# Mutating a minibinder against an M50 family metallopeptidase

The target is a bacterial M50 family metallopeptidase.

Target sequence: MIILDSDEYRAWHEVGHATVCYHLGGELDCIEFLESDTQGFAVVRGCYVTPEMEKSVACGGFAAELLLLQAGLIDGVNLNDPNAVSEVSARVFSNCWQDHQAFIGRVVTEDNDFSKEEKEAFMNYAIEYVAPILKTYYEKMRMVVKELLVARTINGTRVRELLGIGVNR

Starting binder sequence: MSDDEGLAISNKQIKKYLRESYPEADKRMKAQKKLVLKLQKEYLPEEVEKGRKIYLSPEPSDEEVN

Predicted starting complex, target first:
């Protein structure tokens, strides 16, 4: 069970991006945890993909969070309580506004928001095209998450190795 | 796992929940935008200036949910 908005939860989100990236033939520099004076956060640095890959990679974090929720892996979420699931769904969606922005391909500021049509496109793409990719990597993603949690950083070469992609060099 | 196999919440159900969540998600998202933009400028200014793609996932705070 994974605690919502924990370091482990955030690692799954970022590893979702990284997994799609490498699956499609992209590269990245690293995944790491950073801390501000007021808050910790996780980041994927140096994601290098073609334009054709961008929409899929952008959905990687959102698809990972949705899979955790849909699989009942988020601690303290009563899946039989529609209000609880709706509240977590709102949190999952809002956690992903940068991903949504990357998917749409336009800069979204405080003064402009995503349309209903843009939200539908992001949601449908993540669920229909990206989540199936992540399902095939679930156990390998677990290994990446465990290593990232311990080391607080993981370089892209190691991520690729743990995912079993391109190890034949 | 394929389609909905092995999922406690089906794809159809999660889409329904996500659609129902749009108004609350928009509210939360405004707070998240402020936080993420602040963190990018403070801790990742070089990456932002160079236009590199960054996937940032900060922890939300209780104050950013209103």
């Amino acid at each position: 069970m994974i605690i919502l908005d924990s370091d482990e939860y955030r690692a799954w989100h970022e590893v979702g991006h990284a997994t799609v990236c490498y699956h499609l033939g992209g590269e990245l520099d690293c995944i790491e945890f950073l801390e501000s004076d007021t808050q910790g956060f996780a980041v994927v640095r140096g994601c290098y993909v073609t334009p054709e890959m961008e929409k899929s990679v952008a959905c990687g974090g959102f698809a990972a969070e949705l899979l955790l929720l849909q699989a009942g892996l988020i601690d303290g979420v009563n899946l039989n309580d529609p209000n609880a699931v709706s509240e977590v769904s709102a949190r999952v969606f809002s956690n992903c506004w940068q991903d949504h922005q990357a998917f749409i391909g336009r800069v979204v500021t405080e003064d402009n928001d995503f349309s209903k049509e843009e939200k539908e496109a992001f949601m449908n793409y993540a669920i229909e095209y990206v989540a199936p990719i992540l399902k095939t990597y679930y156990e390998k993603m677990r290994m990446v998450v465990k290593e990232l949690l311990v080391a607080r950083t993981i370089n892209g070469t190691r991520v690729r190795e743990l995912l079993g992609i391109g190890v034949n060099r | 796992m394929s389609d909905d196999e092995g999922l406690a919440i089906s794809n159809k159900q999660i889409k329904k929940y996500l659609r129902e969540s749009y108004p609350e998600a928009d509210k939360r998202m405004k707070a998240q935008k402020k936080l993420v933009l602040k963190l990018q400028k403070e801790y990742l200014p070089e990456e932002v200036e160079k236009g590199r793609k960054i996937y940032l996932s900060p922890e939300p705070s209780d104050e950013e949910v209103n």

All structures and outcomes here come from computational prediction, not from measurement.

## Pro60Asn

Binder Pro60 sits in a loop, resting against target Asp5. For binding to the target, Pro60Asn is predicted to be inconsequential, so the starting design remains the current lead. Asparagine keeps the contact and adds a hydrogen bond to Asp5, which may do little more than replace a bond to water.

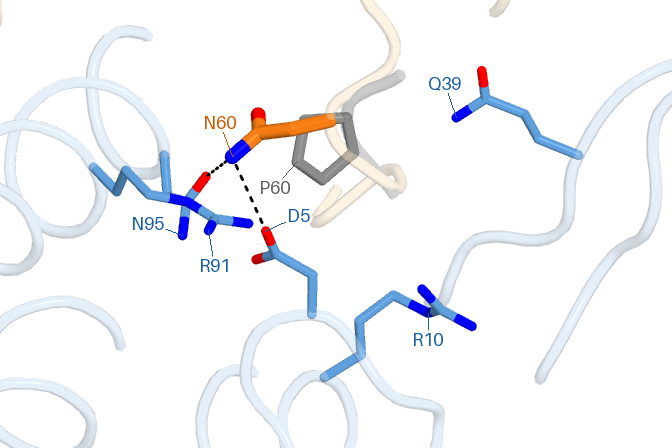
Pro60Asn near target Asp5 and Arg10, with the old side chain in gray, the new one in orange and target residues in blue. Each close-up shows one of several predicted models, with close polar atoms joined by dashes; the text follows the consensus of the predictions, so the two can differ.

## Arg52Val

Arg52, in a binder loop, only grazes target Tyr48. The modeled complex suggests that Arg52Val tightens binding, and this variant becomes the current lead. Valine nestles against target Gly46 and Tyr48, while neighboring binder Lys53 gains backbone hydrogen bonds to target Gly46 and Cys47. Valine favors an extended backbone, so it probably helps the chains pair here.

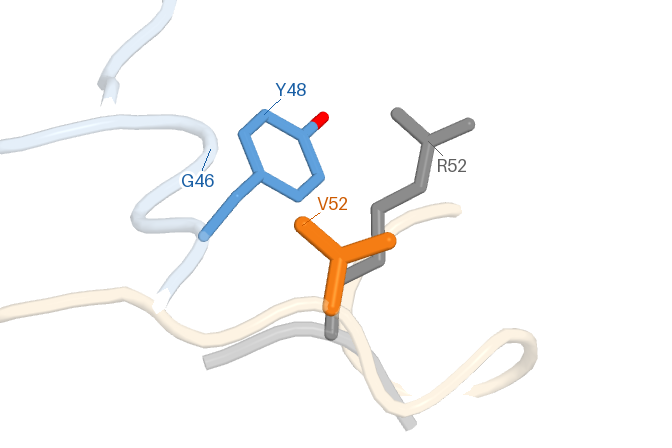
Arg52Val beside target Gly46 and Tyr48.

## Tyr43Ile

On the binder's helix, Tyr43 hydrogen-bonds to target Ser36 and leans against Phe41. The predicted effect of Tyr43Ile on binding is detrimental, so tyrosine stays. Isoleucine touches both residues and reaches target Leu34, but loses the hydrogen bond. This patch seems to prefer a flat ring with a polar tip.

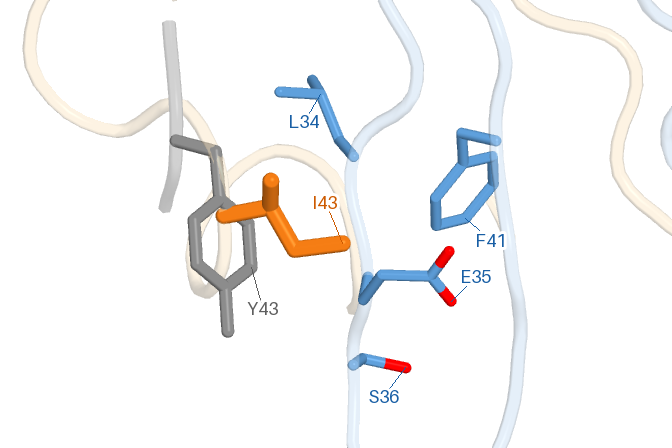
Tyr43Ile with target Leu34, Ser36 and Phe41.

## Gln40Leu

Gln40, also on the binder's helix, makes marginal contact with target Gln98. The model says Gln40Leu weakens the interface, and the mutation is dropped. Leucine engages Gln98 no better, and binder Val52 loses touch with target Tyr48. A hydrophobic side chain may be poorly suited to a spot with so little to bury against.

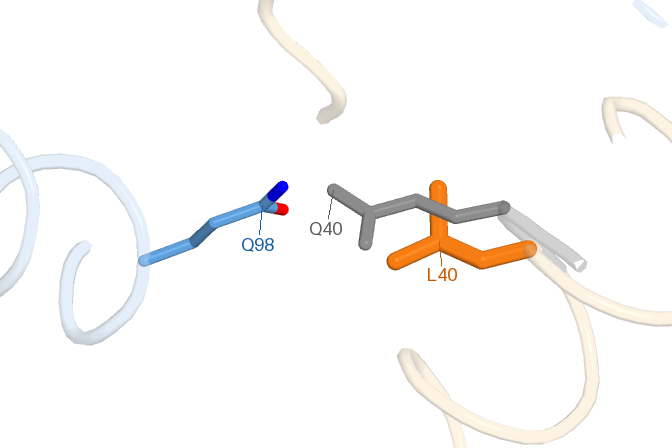
Gln40Leu near target Gln98.

## Leu7Glu and Pro60His

In the binder's loops, Leu7 lies against target Gln70 and Ala71, and Pro60 against target Asp5. For binding, the pair is predicted to be harmful and is not kept. Glu7 trades leucine's contacts for a salt bridge to target Lys135, while His60 still touches Asp5. Lost packing at position 7 is a plausible cause, although position 60's tolerance of asparagine need not extend to histidine.

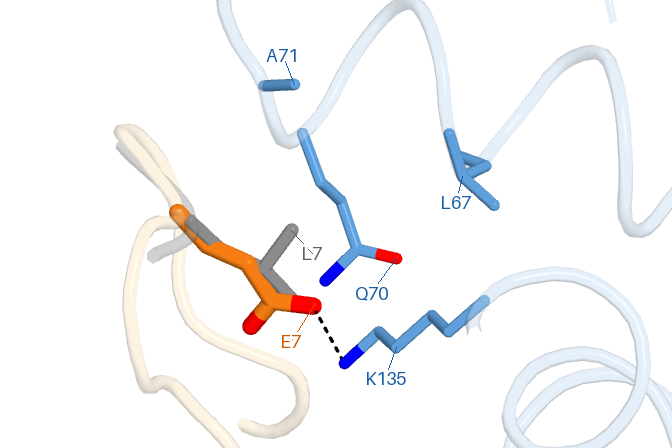
Leu7Glu with target Gln70, Ala71 and Lys135.

## Ile9Leu and Ala25Gly

Binder loop residue Ile9 bonds through its backbone to target Gln70 and touches Val85; helical Ala25 meets target Ala90 and Phe93. The modeled complex suggests looser binding than with the current lead. Leu9 keeps the bonds but swaps Val85 for target Leu79, and Gly25 makes no lasting contact. Glycine removes a methyl group and tends to destabilize helices, a possible reason that cannot be separated from the change at position 9.

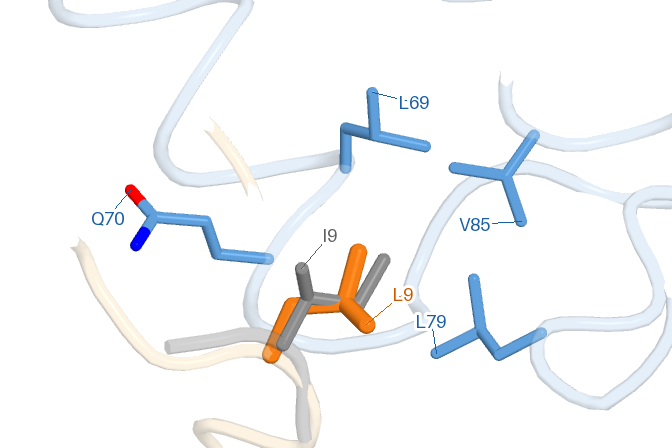
Ile9Leu among target Gln70, Leu79 and Val85.

## Gln40His

Binder Gln40, on the fringe of target Gln98, now becomes histidine. The computed effect on binding is neutral, and the current lead stands. Histidine also only brushes Gln98. Set beside the leucine result, this suggests that the position prefers a polar side chain.

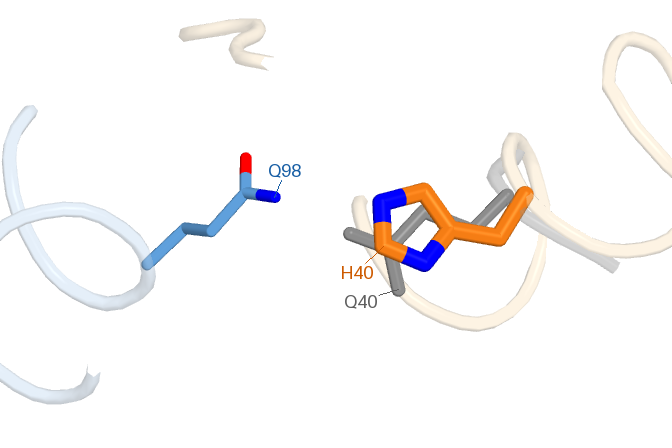
Gln40His near target Gln98.

## Arg19Tyr, Lys33Tyr, Pro58Gly and Glu59Gln

On the binder's helix, Arg19 and Lys33 form salt bridges with target Glu120 and Asp113, respectively. In the binder's last loop, Pro58 skims the target and Glu59 pairs with target Arg10. The model says these mutations weaken the interface, so none is kept.

Those salt bridges disappear. Tyr19 touches target Lys116, Tyr33 stays on target Trp97, Gly58 remains peripheral, and Gln59 hydrogen-bonds to target Asn95. Lost charge pairing may explain the decline, but no single mutation can be blamed.

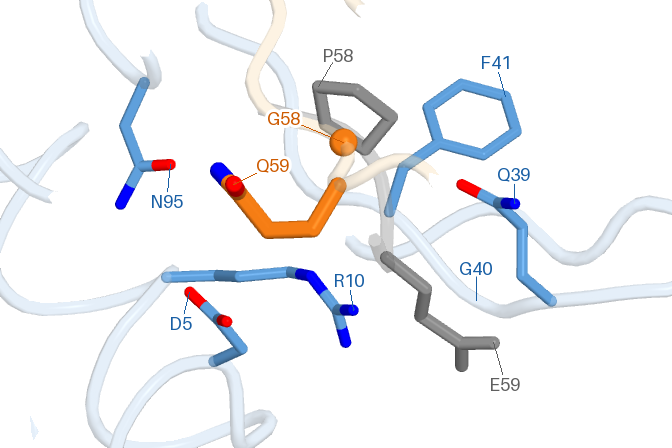
Glu59Gln and Pro58Gly near target Arg10, Gln39 and Asn95.

## Arg28Asp and Val36His

Along the binder's helix, Arg28 touches target Ser94 and the similarly charged Arg91, while Val36 rests on target Trp97 and Gln98. For binding, the combination is predicted to be harmful and is set aside. Yet Asp28 forms a salt bridge with Arg91, and His36 hydrogen-bonds to Trp97. Packing lost elsewhere, including binder Met29 against target Phe93, may outweigh these attractive-looking bonds.

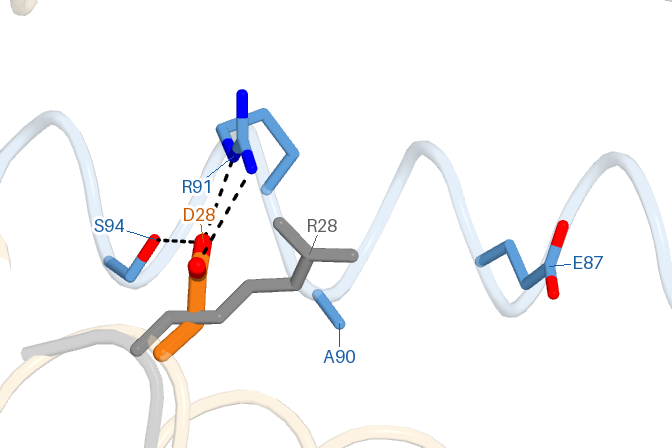
Arg28Asp with target Arg91 and Ser94.

## Ala8Leu and Ile14Met

Binder loop residue Ala8 shares a backbone hydrogen bond with target Gln70, and helical Ile14 touches target Leu69 and Gln70. The modeled complex suggests that this pair loosens binding relative to the current lead. Leu8 adds contacts with target Ala71 and Leu79, and Met14 with target Leu66 and Ile127, but binder Ile9 leaves target Val85. The new side chains may disturb their neighbors' fit.

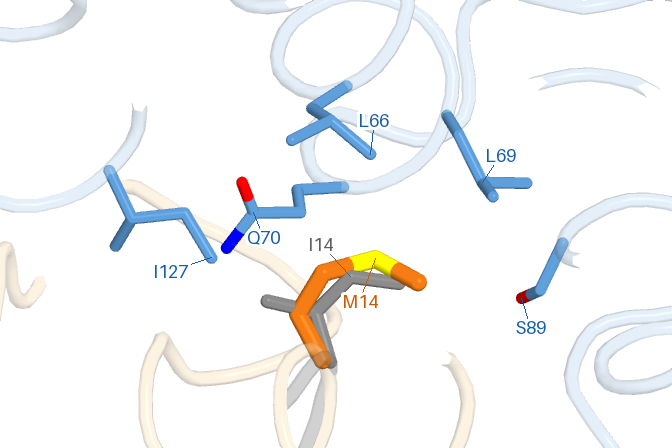
Ile14Met among target Leu66, Leu69, Gln70 and Ile127.

## Gln13Glu, Tyr17Phe, Met29Phe and Val52Arg

In the binder's helix, Gln13 has no stable partner, Tyr17 covers target Pro82, Val85 and Ser86, and Met29 sits among target Phe93, Ser94, Trp97 and Phe114. Binder Val52 touches target Gly46 and Tyr48. The predicted effect on binding is detrimental, and the set is dropped.

Both phenylalanines keep their predecessors' contacts and Glu13 stays free, but Arg52 gives up valine's packing. Undoing Arg52Val, which helped on its own, probably contributes.

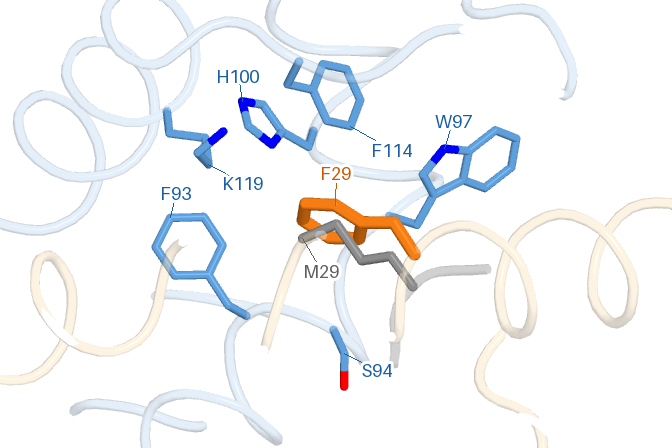
Met29Phe among target Phe93, Trp97 and Phe114.

## Asn11Trp, Ser21Tyr, Arg28Trp and Glu47Gln

These positions span the binder's helix. Asn11 hydrogen-bonds to target Gln70, Ser21 meets target Ser89 and Ala90, Arg28 touches target Arg91 and Ser94, and Glu47 forms a salt bridge with target Arg45. The model says this variant greatly weakens the interface, and it is discarded.

The binder can no longer be placed reliably, so its new contacts are unknown. Crowding by the large rings and removal of the charge at position 47 are both possible causes.

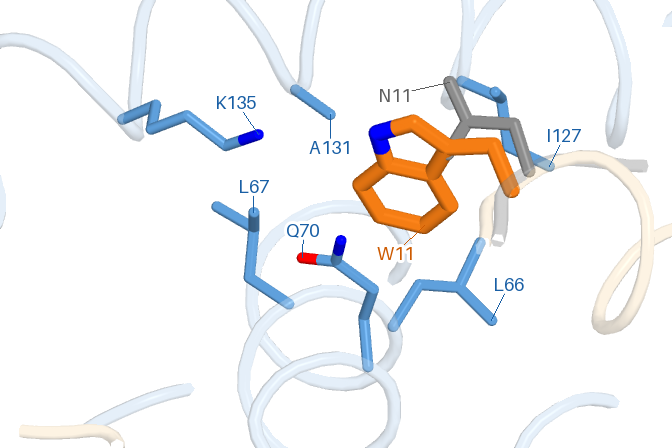
Asn11Trp with target Gln70, Ile127 and Lys135.

## Leu39Val and Glu59Lys

Binder helix residue Leu39 touches target Gln39 and Phe41, and loop residue Glu59 pairs with target Arg10. For binding, these mutations are predicted to be harmful, leaving the current lead in place. Val39 keeps the same partners, while Lys59 retains its backbone hydrogen bonds but loses the salt bridge. A positive charge beside Arg10 may be costly, as may valine's shorter reach.

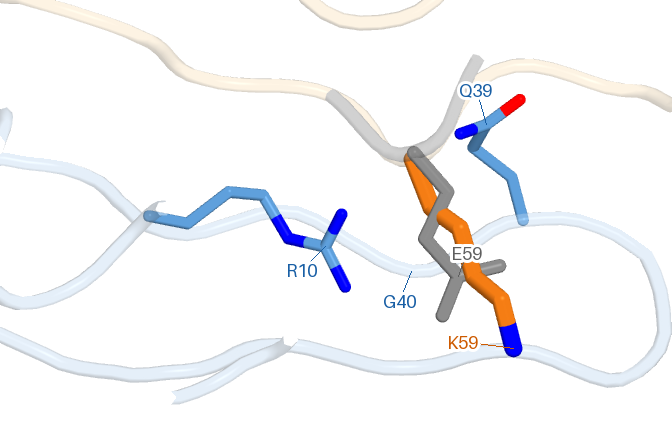
Glu59Lys beside target Arg10, Gln39 and Gly40.

## Ile14Tyr and Leu35Tyr

On the binder's helix, Ile14 contacts target Leu69 and Gln70, and Leu35 contacts target Gln39. The modeled complex suggests that the tyrosines loosen binding, so neither is kept. Tyr14 reaches target Phe62, Leu66 and Ile127, and Tyr35 hydrogen-bonds to target Thr38 and Gln39. However, binder Ile9 loses its bond to the backbone of Gln70, hinting that extra bulk displaces the adjacent loop.

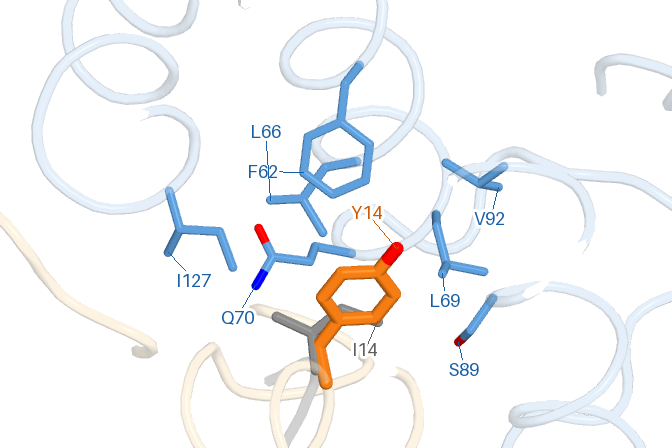
Ile14Tyr among target Phe62, Leu66, Leu69 and Gln70.

## Leu18Ile and Pro45Lys

Binder Leu18 fills a largely hydrophobic patch formed by target Phe62, Leu66, Ser89, Phe93 and Met123. Pro45, late in the same helix, has no consistent target contact. The predicted effect on binding is favorable, and both mutations enter the current lead.

Ile18 touches the same residues and Lys45 remains uninvolved, so their contacts do not explain the gain. Replacing proline, which cannot donate a backbone hydrogen bond, may steady the helix, or isoleucine may simply fit better.

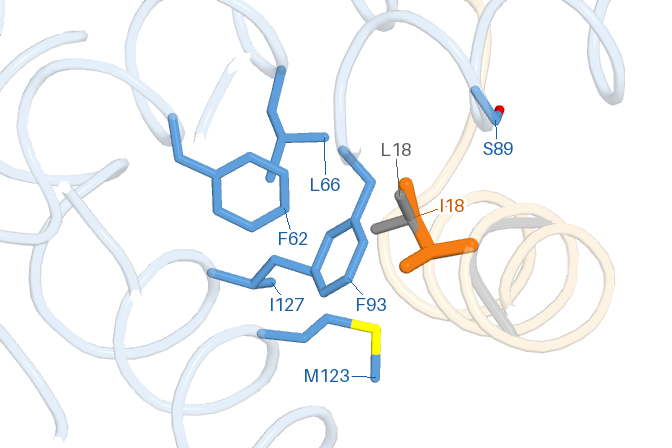
Leu18Ile among target Phe62, Leu66, Phe93 and Met123.

## Gln13Glu and Glu47Asp

In the binder's helix, Gln13 lacks a regular partner and Glu47 pairs with target Arg45. The model says these mutations leave the interface about as strong as before, and they are not adopted. Glu13 remains free and Asp47 keeps the salt bridge, suggesting that either acidic side chain can reach Arg45.

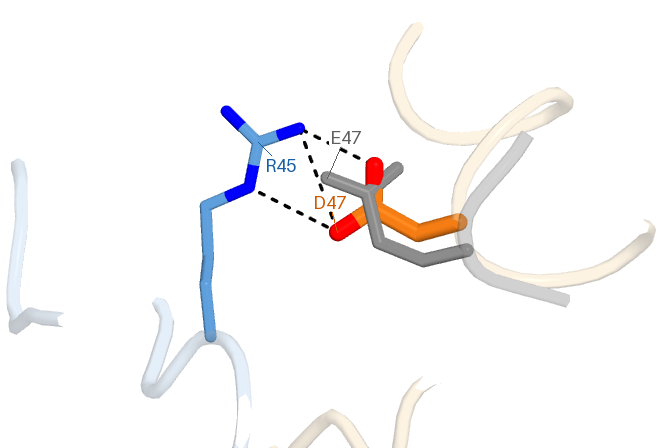
Glu47Asp beside target Arg45.

## Ala8Ile and Tyr55Phe

Binder Ala8 bonds to the backbone of target Gln70. Tyr55, on the binder's strand, pairs with the backbone of target Val44 and touches target His17, Cys47, Val57 and Ala58. For binding, the pair is predicted to be inconsequential, so the current lead stays.

Phe55 preserves those contacts, suggesting that the ring matters more than the hydroxyl. Ile8 adds contacts with target Ala71 and Leu79 without evident benefit.

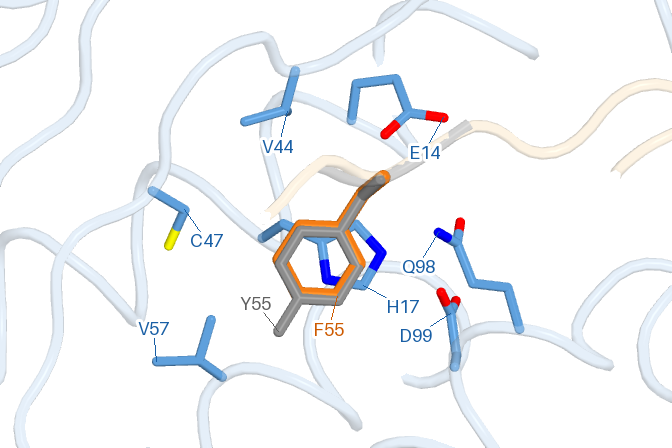
Tyr55Phe among target His17, Val44, Cys47 and Val57.

## Asn11Thr, Glu47Asp, Pro58Ala and Glu64Met

On the binder's helix, Asn11 hydrogen-bonds to target Gln70 and Glu47 pairs with target Arg45. In the binder's last loop, Pro58 brushes target Gln39 and Phe41, while Glu64 has no steady partner. The modeled complex suggests tighter binding, and this variant becomes the current lead.

Asp47 now lies snugly against Arg45 and keeps the salt bridge, whereas Thr11, Ala58 and Met64 make only glancing contacts. Binder Leu35 and Ser57 gain contacts with target Gln39 and Arg10, respectively. The interface may settle better overall, but no mutation can be credited alone.

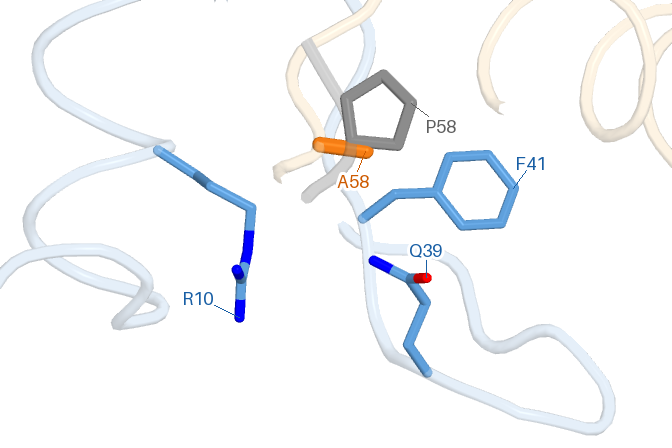
Pro58Ala near target Arg10, Gln39 and Phe41.

## Asp47Gln

Binder Asp47 lies against target Arg45, joined to it by a salt bridge. The predicted effect of Asp47Gln on binding is strongly detrimental, so aspartate stays. Gln47 holds no lasting contact, and even distant binder Met29 loses target Phe93 and Ser94. Glutamine can hydrogen-bond but has no charge, so the salt bridge probably helps position the whole helix.

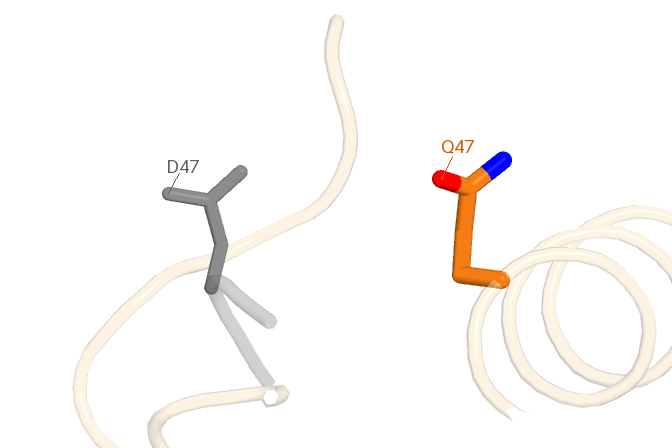
Asp47Gln with the old binder laid onto the new pose and no target residue within drawing range.

## The final design and what the target wants

The best design carries Asn11Thr, Leu18Ile, Pro45Lys, Glu47Asp, Arg52Val, Pro58Ala and Glu64Met. Its interface is confidently modeled, and its predicted binding is far better than that of the starting design.

Final binder sequence: MSDDEGLAISTKQIKKYIRESYPEADKRMKAQKKLVLKLQKEYLKEDVEKGVKIYLSAEPSDEMVN

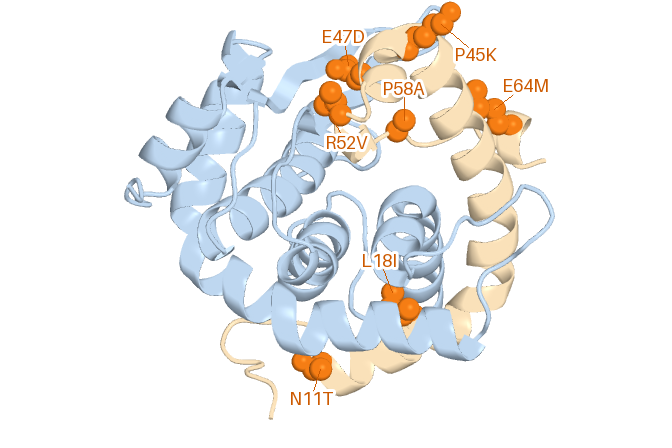
The final complex, with the target in pale blue, the binder in pale orange and side chains that differ from the start as orange spheres.

The predictions favor a long helix laid across the target, plus a short strand paired with the backbone of target Ala42 and Val44. Single mutations give the clearest preferences. Binder position 47 favors an acidic side chain facing target Arg45, position 52 favors valine over arginine, and position 43 favors tyrosine over isoleucine beside target Ser36 and Phe41. Binder position 40 appears best left polar.

The modeled contacts suggest the rest. Binder Ile14 and Ile18 supply medium-sized hydrophobic groups around target Leu66, and binder Met29 meets target Phe93, Trp97 and Phe114. Binder position 55 offers an aromatic ring to target His17 and Val57. Binder Lys15, Arg19 and Asp26 complement target Glu128, Glu120 and Lys119, respectively, while the backbone at binder positions 8 and 9 holds target Gln70.

Above all, the predictions argue against neutralizing binder position 47. Less certainly, because the mutations came in groups, they disfavor longer or bulkier side chains at 14, glycine at 25, lysine at 59, and large rings at 11, 21 and 28 together. Several variants gain bonds or packing locally yet fare worse, so the predictions favor mutations that also preserve the fit of the surrounding interface.